# A minibinder against a DUF6894 family protein

The target is a DUF6894 family protein from Alphaproteobacteria.

Target sequence: MPQLFIHTTNSTFSSRDAGADYDSVDAAMAFGVQGAIAIASDEVNGGKSGAAVEVAVEREDGSVVLRSTVAVSVHPLLTLDPFTPGTTRPNAG

Starting binder sequence: SESLNYDKSLSFDENVERLSEIIRKAFTSFLRAAKEAKERGEDPAEVVIERPGFGQVLLSSQSRELGEENGRKLLEAIVERLAQ

Every complex described here is a computed model, and every binding outcome is a prediction drawn from such models.

## Around the target's Phe13 and Asp42

The first mutant of the binder carries Glu2→Ile and Arg32→Gln. In the N-terminal loop, Glu2 pairs its backbone with those of the target's Thr12 and Ser14, while Arg32, in helix 2, grazes the target's Asn45 and Gly46. By prediction, this mutant probably binds far less strongly than the parent, meaning the best design so far, here the starting one. No reliable complex emerges, so contacts cannot explain the loss.

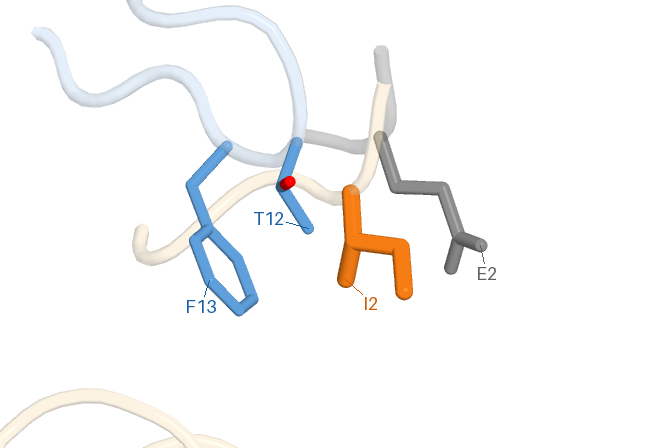
Glu2→Ile beside the target's Thr12 and Phe13, with the old side chain gray, the new one orange and target residues blue. The close-ups each come from a single predicted structure, whose polar contacts are dashed; the description keeps to bonds found in a majority of the models.

Arg32→Leu comes with Val57→Asn, which replaces a helix 4 side chain resting on the target's Phe13 and Ile39. The mutant is predicted to bind the target much worse, and its placement is uncertain. A polar amide plausibly suits that hydrophobic patch poorly, though the loss of Arg32 may also count.

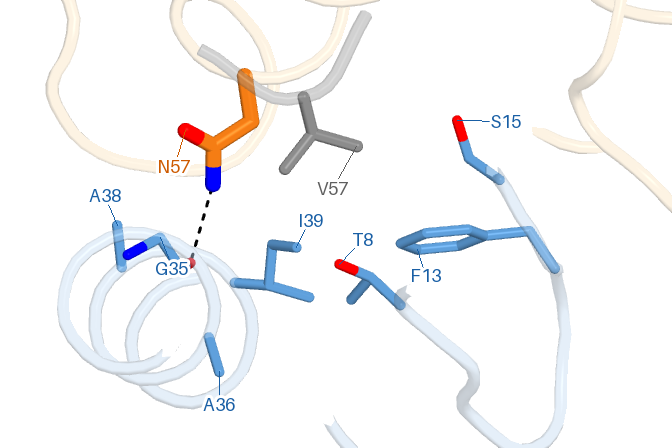
Val57→Asn among target residues including Phe13, Ser15 and Ile39.

Ser1→Pro and Phe30→Met come next. Ser1 lies against the target's Thr12 and Phe13; Phe30, in helix 2, leans on the target's Asp42 and gives it a backbone hydrogen bond. In computed binding, the mutant is stronger than the parent, and both swaps are kept. Pro1 touches Phe13, Met30 retains only the backbone bond, and the binder's Phe54 now reaches the target's Ala38 and Asp42. A flexible methionine may let its neighbors settle closer, but neither swap is tested alone.

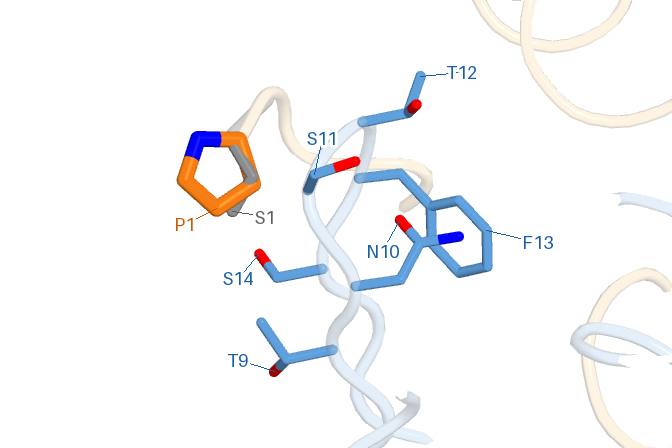
Ser1→Pro alongside the target's Thr9 to Ser14.

Phe27→Glu replaces a loop ring that contacts the target's Phe13. Its partner, Arg64→Lys, alters a helix 4 residue that lies along the target's like-charged Arg16, plus Asp17 and Ala18, and bonds to the Asp17 backbone. The models suggest that binding is probably far weaker, and they yield no dependable arrangement. Charge in place of aromatic packing may be costly, and lysine may not reproduce arginine's contacts.

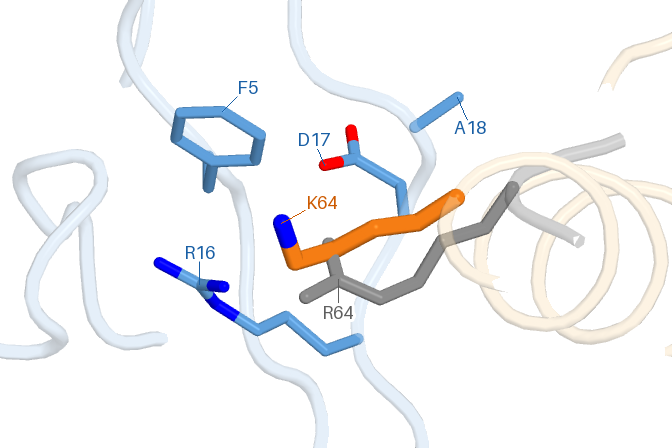
Arg64→Lys with the target's Phe5, Arg16, Asp17 and Ala18.

Met30→Glu and Arg32→Ile both fall in helix 2, where Met30 bonds to the target's Asp42 and Arg32 skims its Asn45 and Gly46. This mutant is expected to bind the target worse. Glu30 loses the bond and sits near Asp42, Ile32 finds no lasting contact, and the binder's Phe54 loses its packing. Repulsion between the carboxylates is a likely contributor.

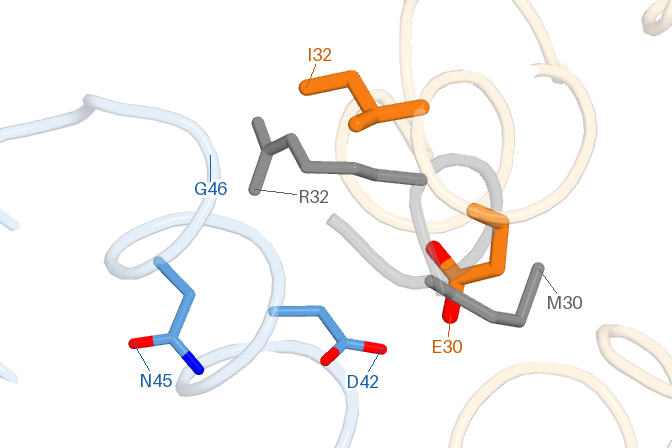
Met30→Glu and Arg32→Ile near the target's Asp42, Asn45 and Gly46.

Pro1→Gln changes the terminal residue on the target's Phe13, and Gly53→Met adds a side chain where helix 4 just brushes the target's Gln34, Gly35 and Ala38. Modeled binding comes out stronger than the parent's, so this mutant becomes the parent. Gln1 spans the target's Thr12 to Ser14, Met53 takes over from the binder's Phe54 on Ala38 and Asp42, and the binder's Arg51 forms a salt bridge with Asp42. Filling the space beside glycine may help, although the two swaps cannot be separated.

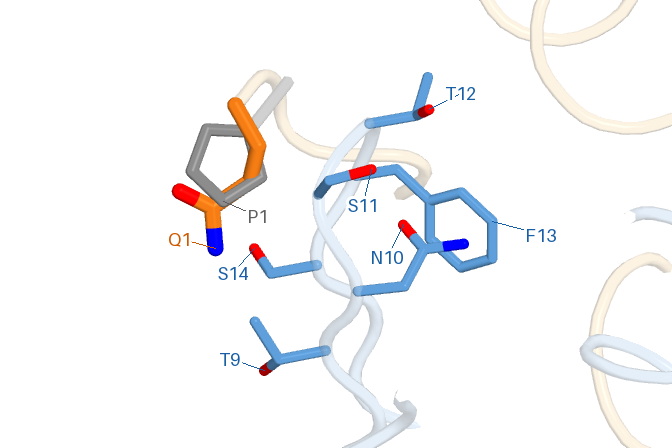
Pro1→Gln next to the target's Thr9 to Ser14.

Gln1→Glu puts a charge on the residue covering the target's Thr12 to Ser14, while Ile22→Phe enlarges a helix 1 residue at the fringe of Thr12 and Phe13. The prediction is that the mutant probably binds much less strongly. With no trustworthy complex to inspect, either charge or bulk could be responsible.

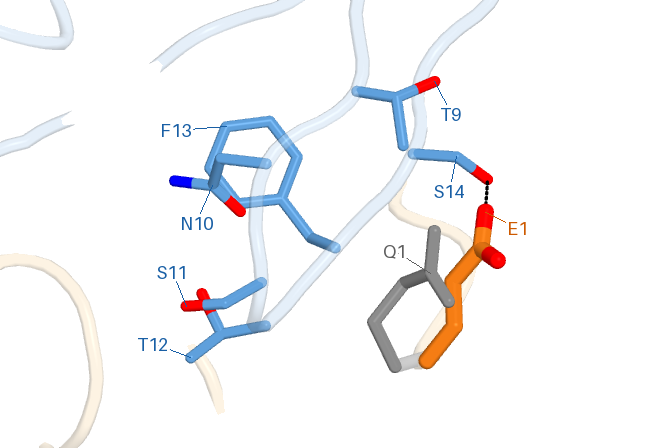
Gln1→Glu and the target segment from Thr9 to Ser14.

## Helix 4 and the target's Ser15 to Ala18

Ser60→Trp is paired with Arg64→Asp. Ser60 touches the target's Asp17 and hydrogen-bonds to its Ala18 backbone, while Arg64 covers Arg16 to Ala18. The mutant is predicted to bind the target far worse. Trp60 reaches the target's Phe31 but gives up the Ala18 bonds, Asp64 touches only Ala18, and the binder's Arg51 loses its salt bridge. The added ring apparently cannot repay these losses.

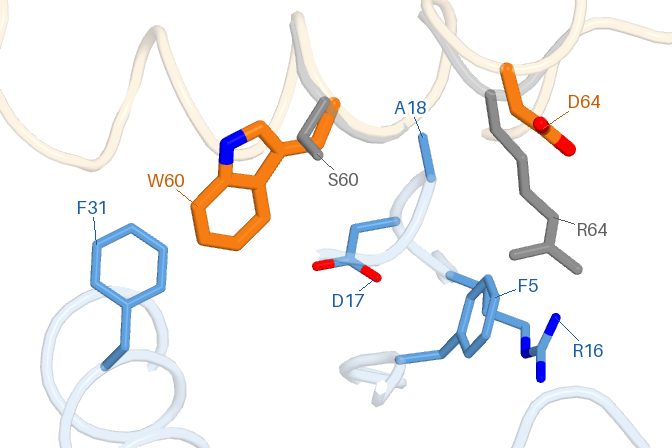
Ser60→Trp and Arg64→Asp with the target's Phe5, Arg16 to Ala18, and Phe31.

Ser60→Tyr tries another ring at that site, together with Ser63→Glu at a position scarcely touching the target's Ala18. Computed binding is much weaker than the parent's. Tyr60 meets the target's Asp17 and Phe31 and keeps the backbone pairing with Ala18, but serine's side-chain bond is gone; Glu63 remains peripheral. Both ring mutants suggest that a small hydroxyl fits position 60, though neither isolates it.

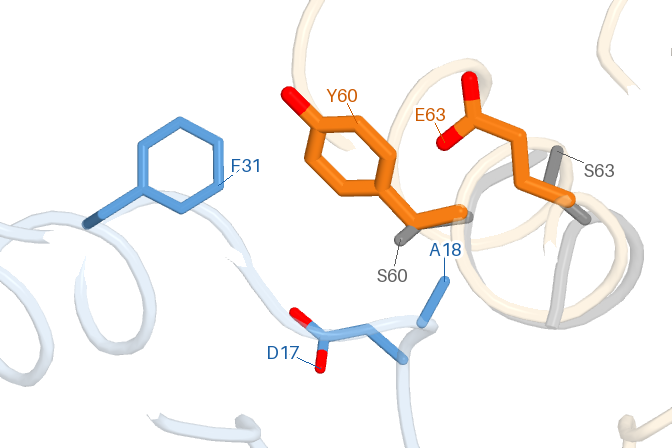
Ser60→Tyr and Ser63→Glu beside the target's Asp17, Ala18 and Phe31.

Asn5→Gln and Ser61→Asn lengthen two polar side chains. Asn5, in the N-terminal loop, bonds to the backbone of the target's Arg16, and Ser61 to the target's Ser15. As modeled, the mutant probably binds far less strongly, and it has no well-defined position on the target. These hydrogen bonds may depend on exact reach.

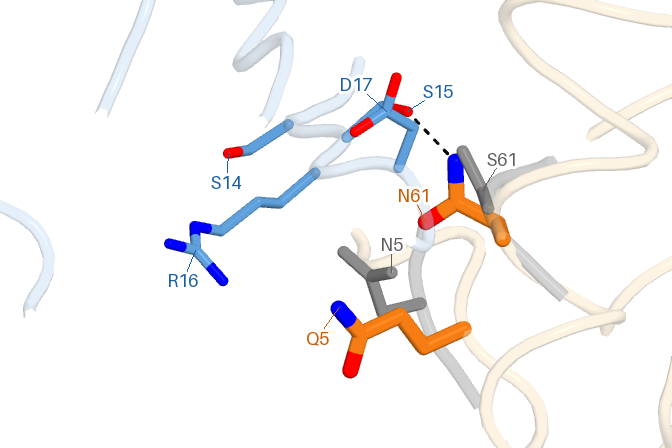
Ser61→Asn and Asn5→Gln along the target's Ser14 to Asp17.

## The N-terminal loop and the binder's helices

Leu4→Ile accompanies Ile22→Tyr. Leu4 rests on the target's Phe13 and Ser15 and pairs with its Ser14 backbone, whereas Ile22 hardly reaches Thr12 and Phe13. The mutant is expected to bind the target much worse. Yet Ile4 keeps its contacts, and Tyr22 adds hydrogen bonds to Thr12 and Phe13. The cost may lie elsewhere, since the binder's Ala26 leaves Thr12 and its Arg51 salt bridge disappears. Both rings tried at position 22 could crowd this edge.

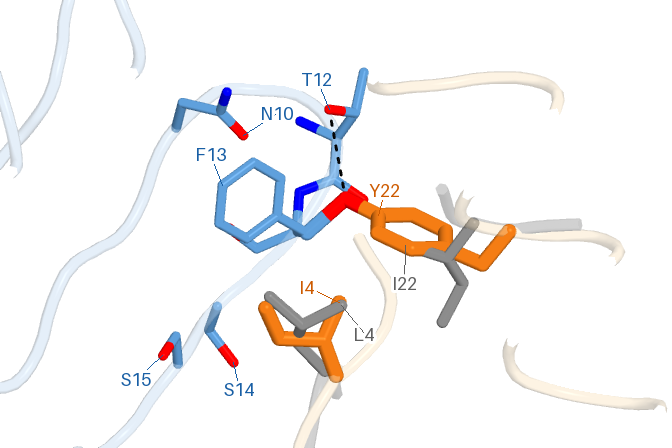
Leu4→Ile and Ile22→Tyr with the target's Asn10 and Thr12 to Ser15.

Gln1→Leu and Arg64→Ile put hydrocarbon in place of polar groups on the target's Thr12 to Ser14 and Arg16 to Ala18, respectively. Predicted binding falls far below the parent's. Leu1 covers the target's Ser11 to Phe13, and Ile64 preserves the packing but not the Asp17 hydrogen bond. The binder's Gln56 also parts from the target's Gly35. Packing alone may not replace the missing polar contacts.

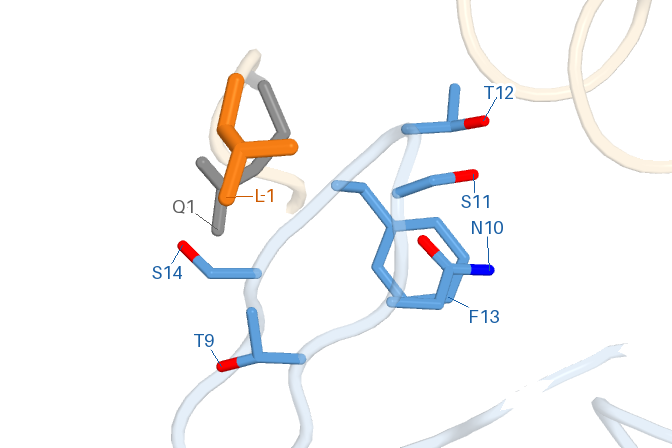
Gln1→Leu against the target's Thr9 to Ser14.

Leu31→Val in helix 2 and Gln62→Leu in helix 4 change residues with no persistent target contact. The calculation indicates that the mutant probably binds much less strongly. Neither new residue engages the target, but the binder's Met53 shifts from the target's Ala38 and Asp42 to its Phe31 and Gln34. The effect seems indirect, perhaps arising from altered helix packing.

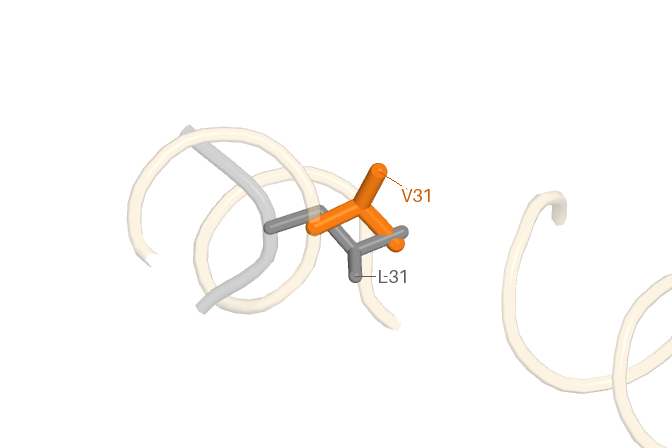
Leu31→Val, with no target residue near enough to be drawn.

Gln1→Ser shortens the residue on the target's Thr12 to Ser14, and Leu4→Phe enlarges the one on its Phe13 and Ser15. The mutant is predicted to bind the target far worse. Ser1 no longer touches Ser14, Phe4 leaves Ser15, and the binder's Thr28 and Ser29 lose their backbone bonds to the target's Asp42. A changed fit at the loop may therefore displace helix 2.

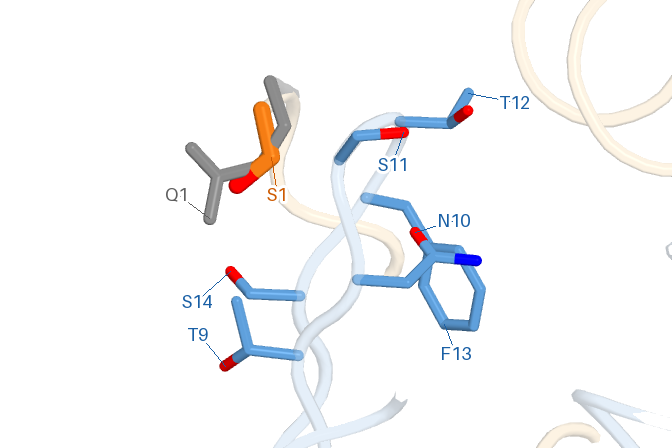
Gln1→Ser beside the target's Thr9 to Ser14.

Glu2→Asp shortens the residue whose backbone pairs with the target's Thr12 and Ser14, and Ala26→Ser adds a hydroxyl where helix 1 meets Thr12 and Phe13. Assessed in the model, binding is stronger than the parent's, and both swaps carry forward. Asp2 pairs only with Ser14, while Ser26 stays on Phe13 and hydrogen-bonds to Thr12, which the binder's Lys25 now touches too. A small polar partner plausibly suits that threonine, although Asp2 may share the credit.

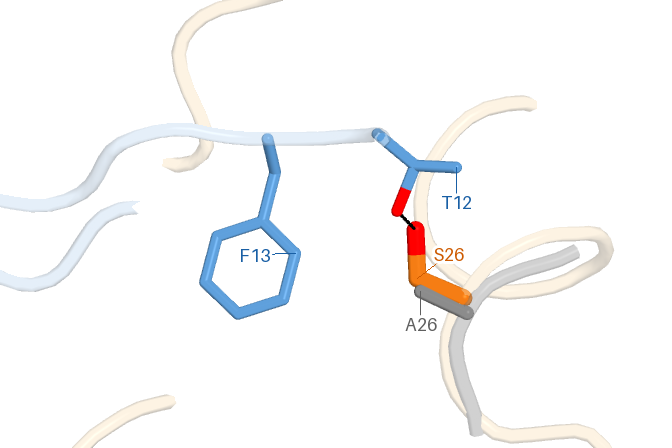
Ala26→Ser facing the target's Thr12 and Phe13.

Asn5→Ser and Met30→Lys alter residues that bond to the target's Arg16 backbone and Asp42, respectively. According to the prediction, the mutant probably binds far less strongly, and no convincing complex forms. Serine may fall short of Arg16, and a positive charge introduced near Asp42 is evidently no guarantee of improvement.

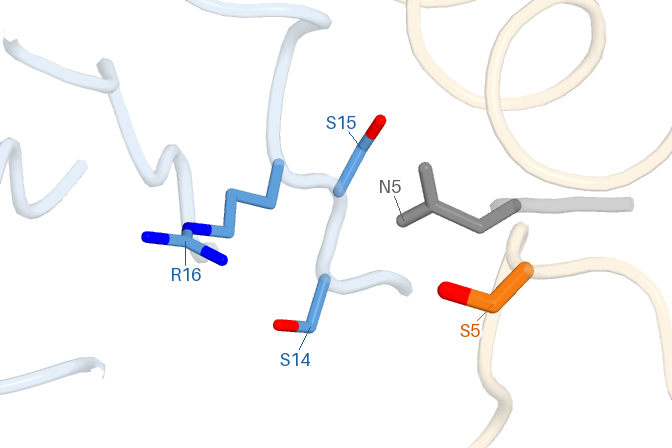
Asn5→Ser near the target's Ser14, Ser15 and Arg16.

## The interface as a whole

The best design carries Ser1→Gln, Glu2→Asp, Ala26→Ser, Phe30→Met and Gly53→Met. It is predicted to bind far better than the starting design, through a confidently modeled interface.

Final binder sequence: QDSLNYDKSLSFDENVERLSEIIRKSFTSMLRAAKEAKERGEDPAEVVIERPMFGQVLLSSQSRELGEENGRKLLEAIVERLAQ

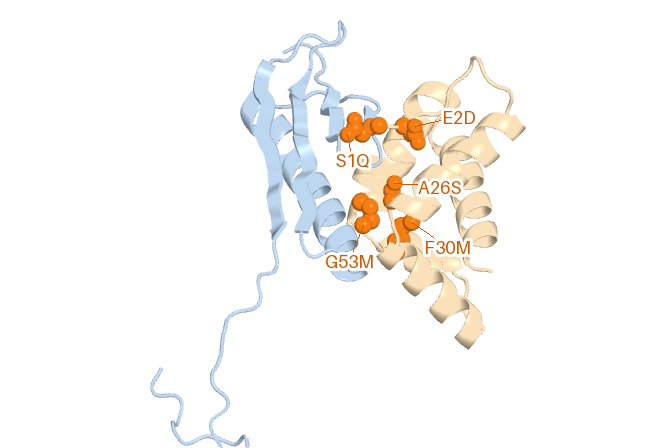
The final complex, with the target pale blue, the binder pale orange and side chains that differ from the start as orange spheres.

The predictions favor a binder that holds both the target's strand around Ser14 and its helix around Asp42. Along the strand, binder positions 2 and 4 supply backbone pairing, and Gln1, Leu4, Phe27 and Val57 surround the target's Phe13 with mostly nonpolar surface. Short polar side chains at binder positions 5, 26, 60 and 61 bond to the target's Arg16, Thr12, Ala18 and Ser15, respectively, while the binder's Arg64 combines packing with a bond to Asp17. On the helix, the target's Asp42 takes backbone bonds from binder residues 28 to 30, a salt bridge from Arg51 and packing from Met53. Uncharged, flexible methionine is the favored residue at position 30.

The predictions disfavor mutants with rings at binder positions 4, 22 or 60, charge at 1, 27 or 30, a polar residue at 57, or replacements for Asn5, Arg32 or Arg64. Even changes away from the contact surface can be costly. Because all swaps come in pairs, each single-position preference remains an inference.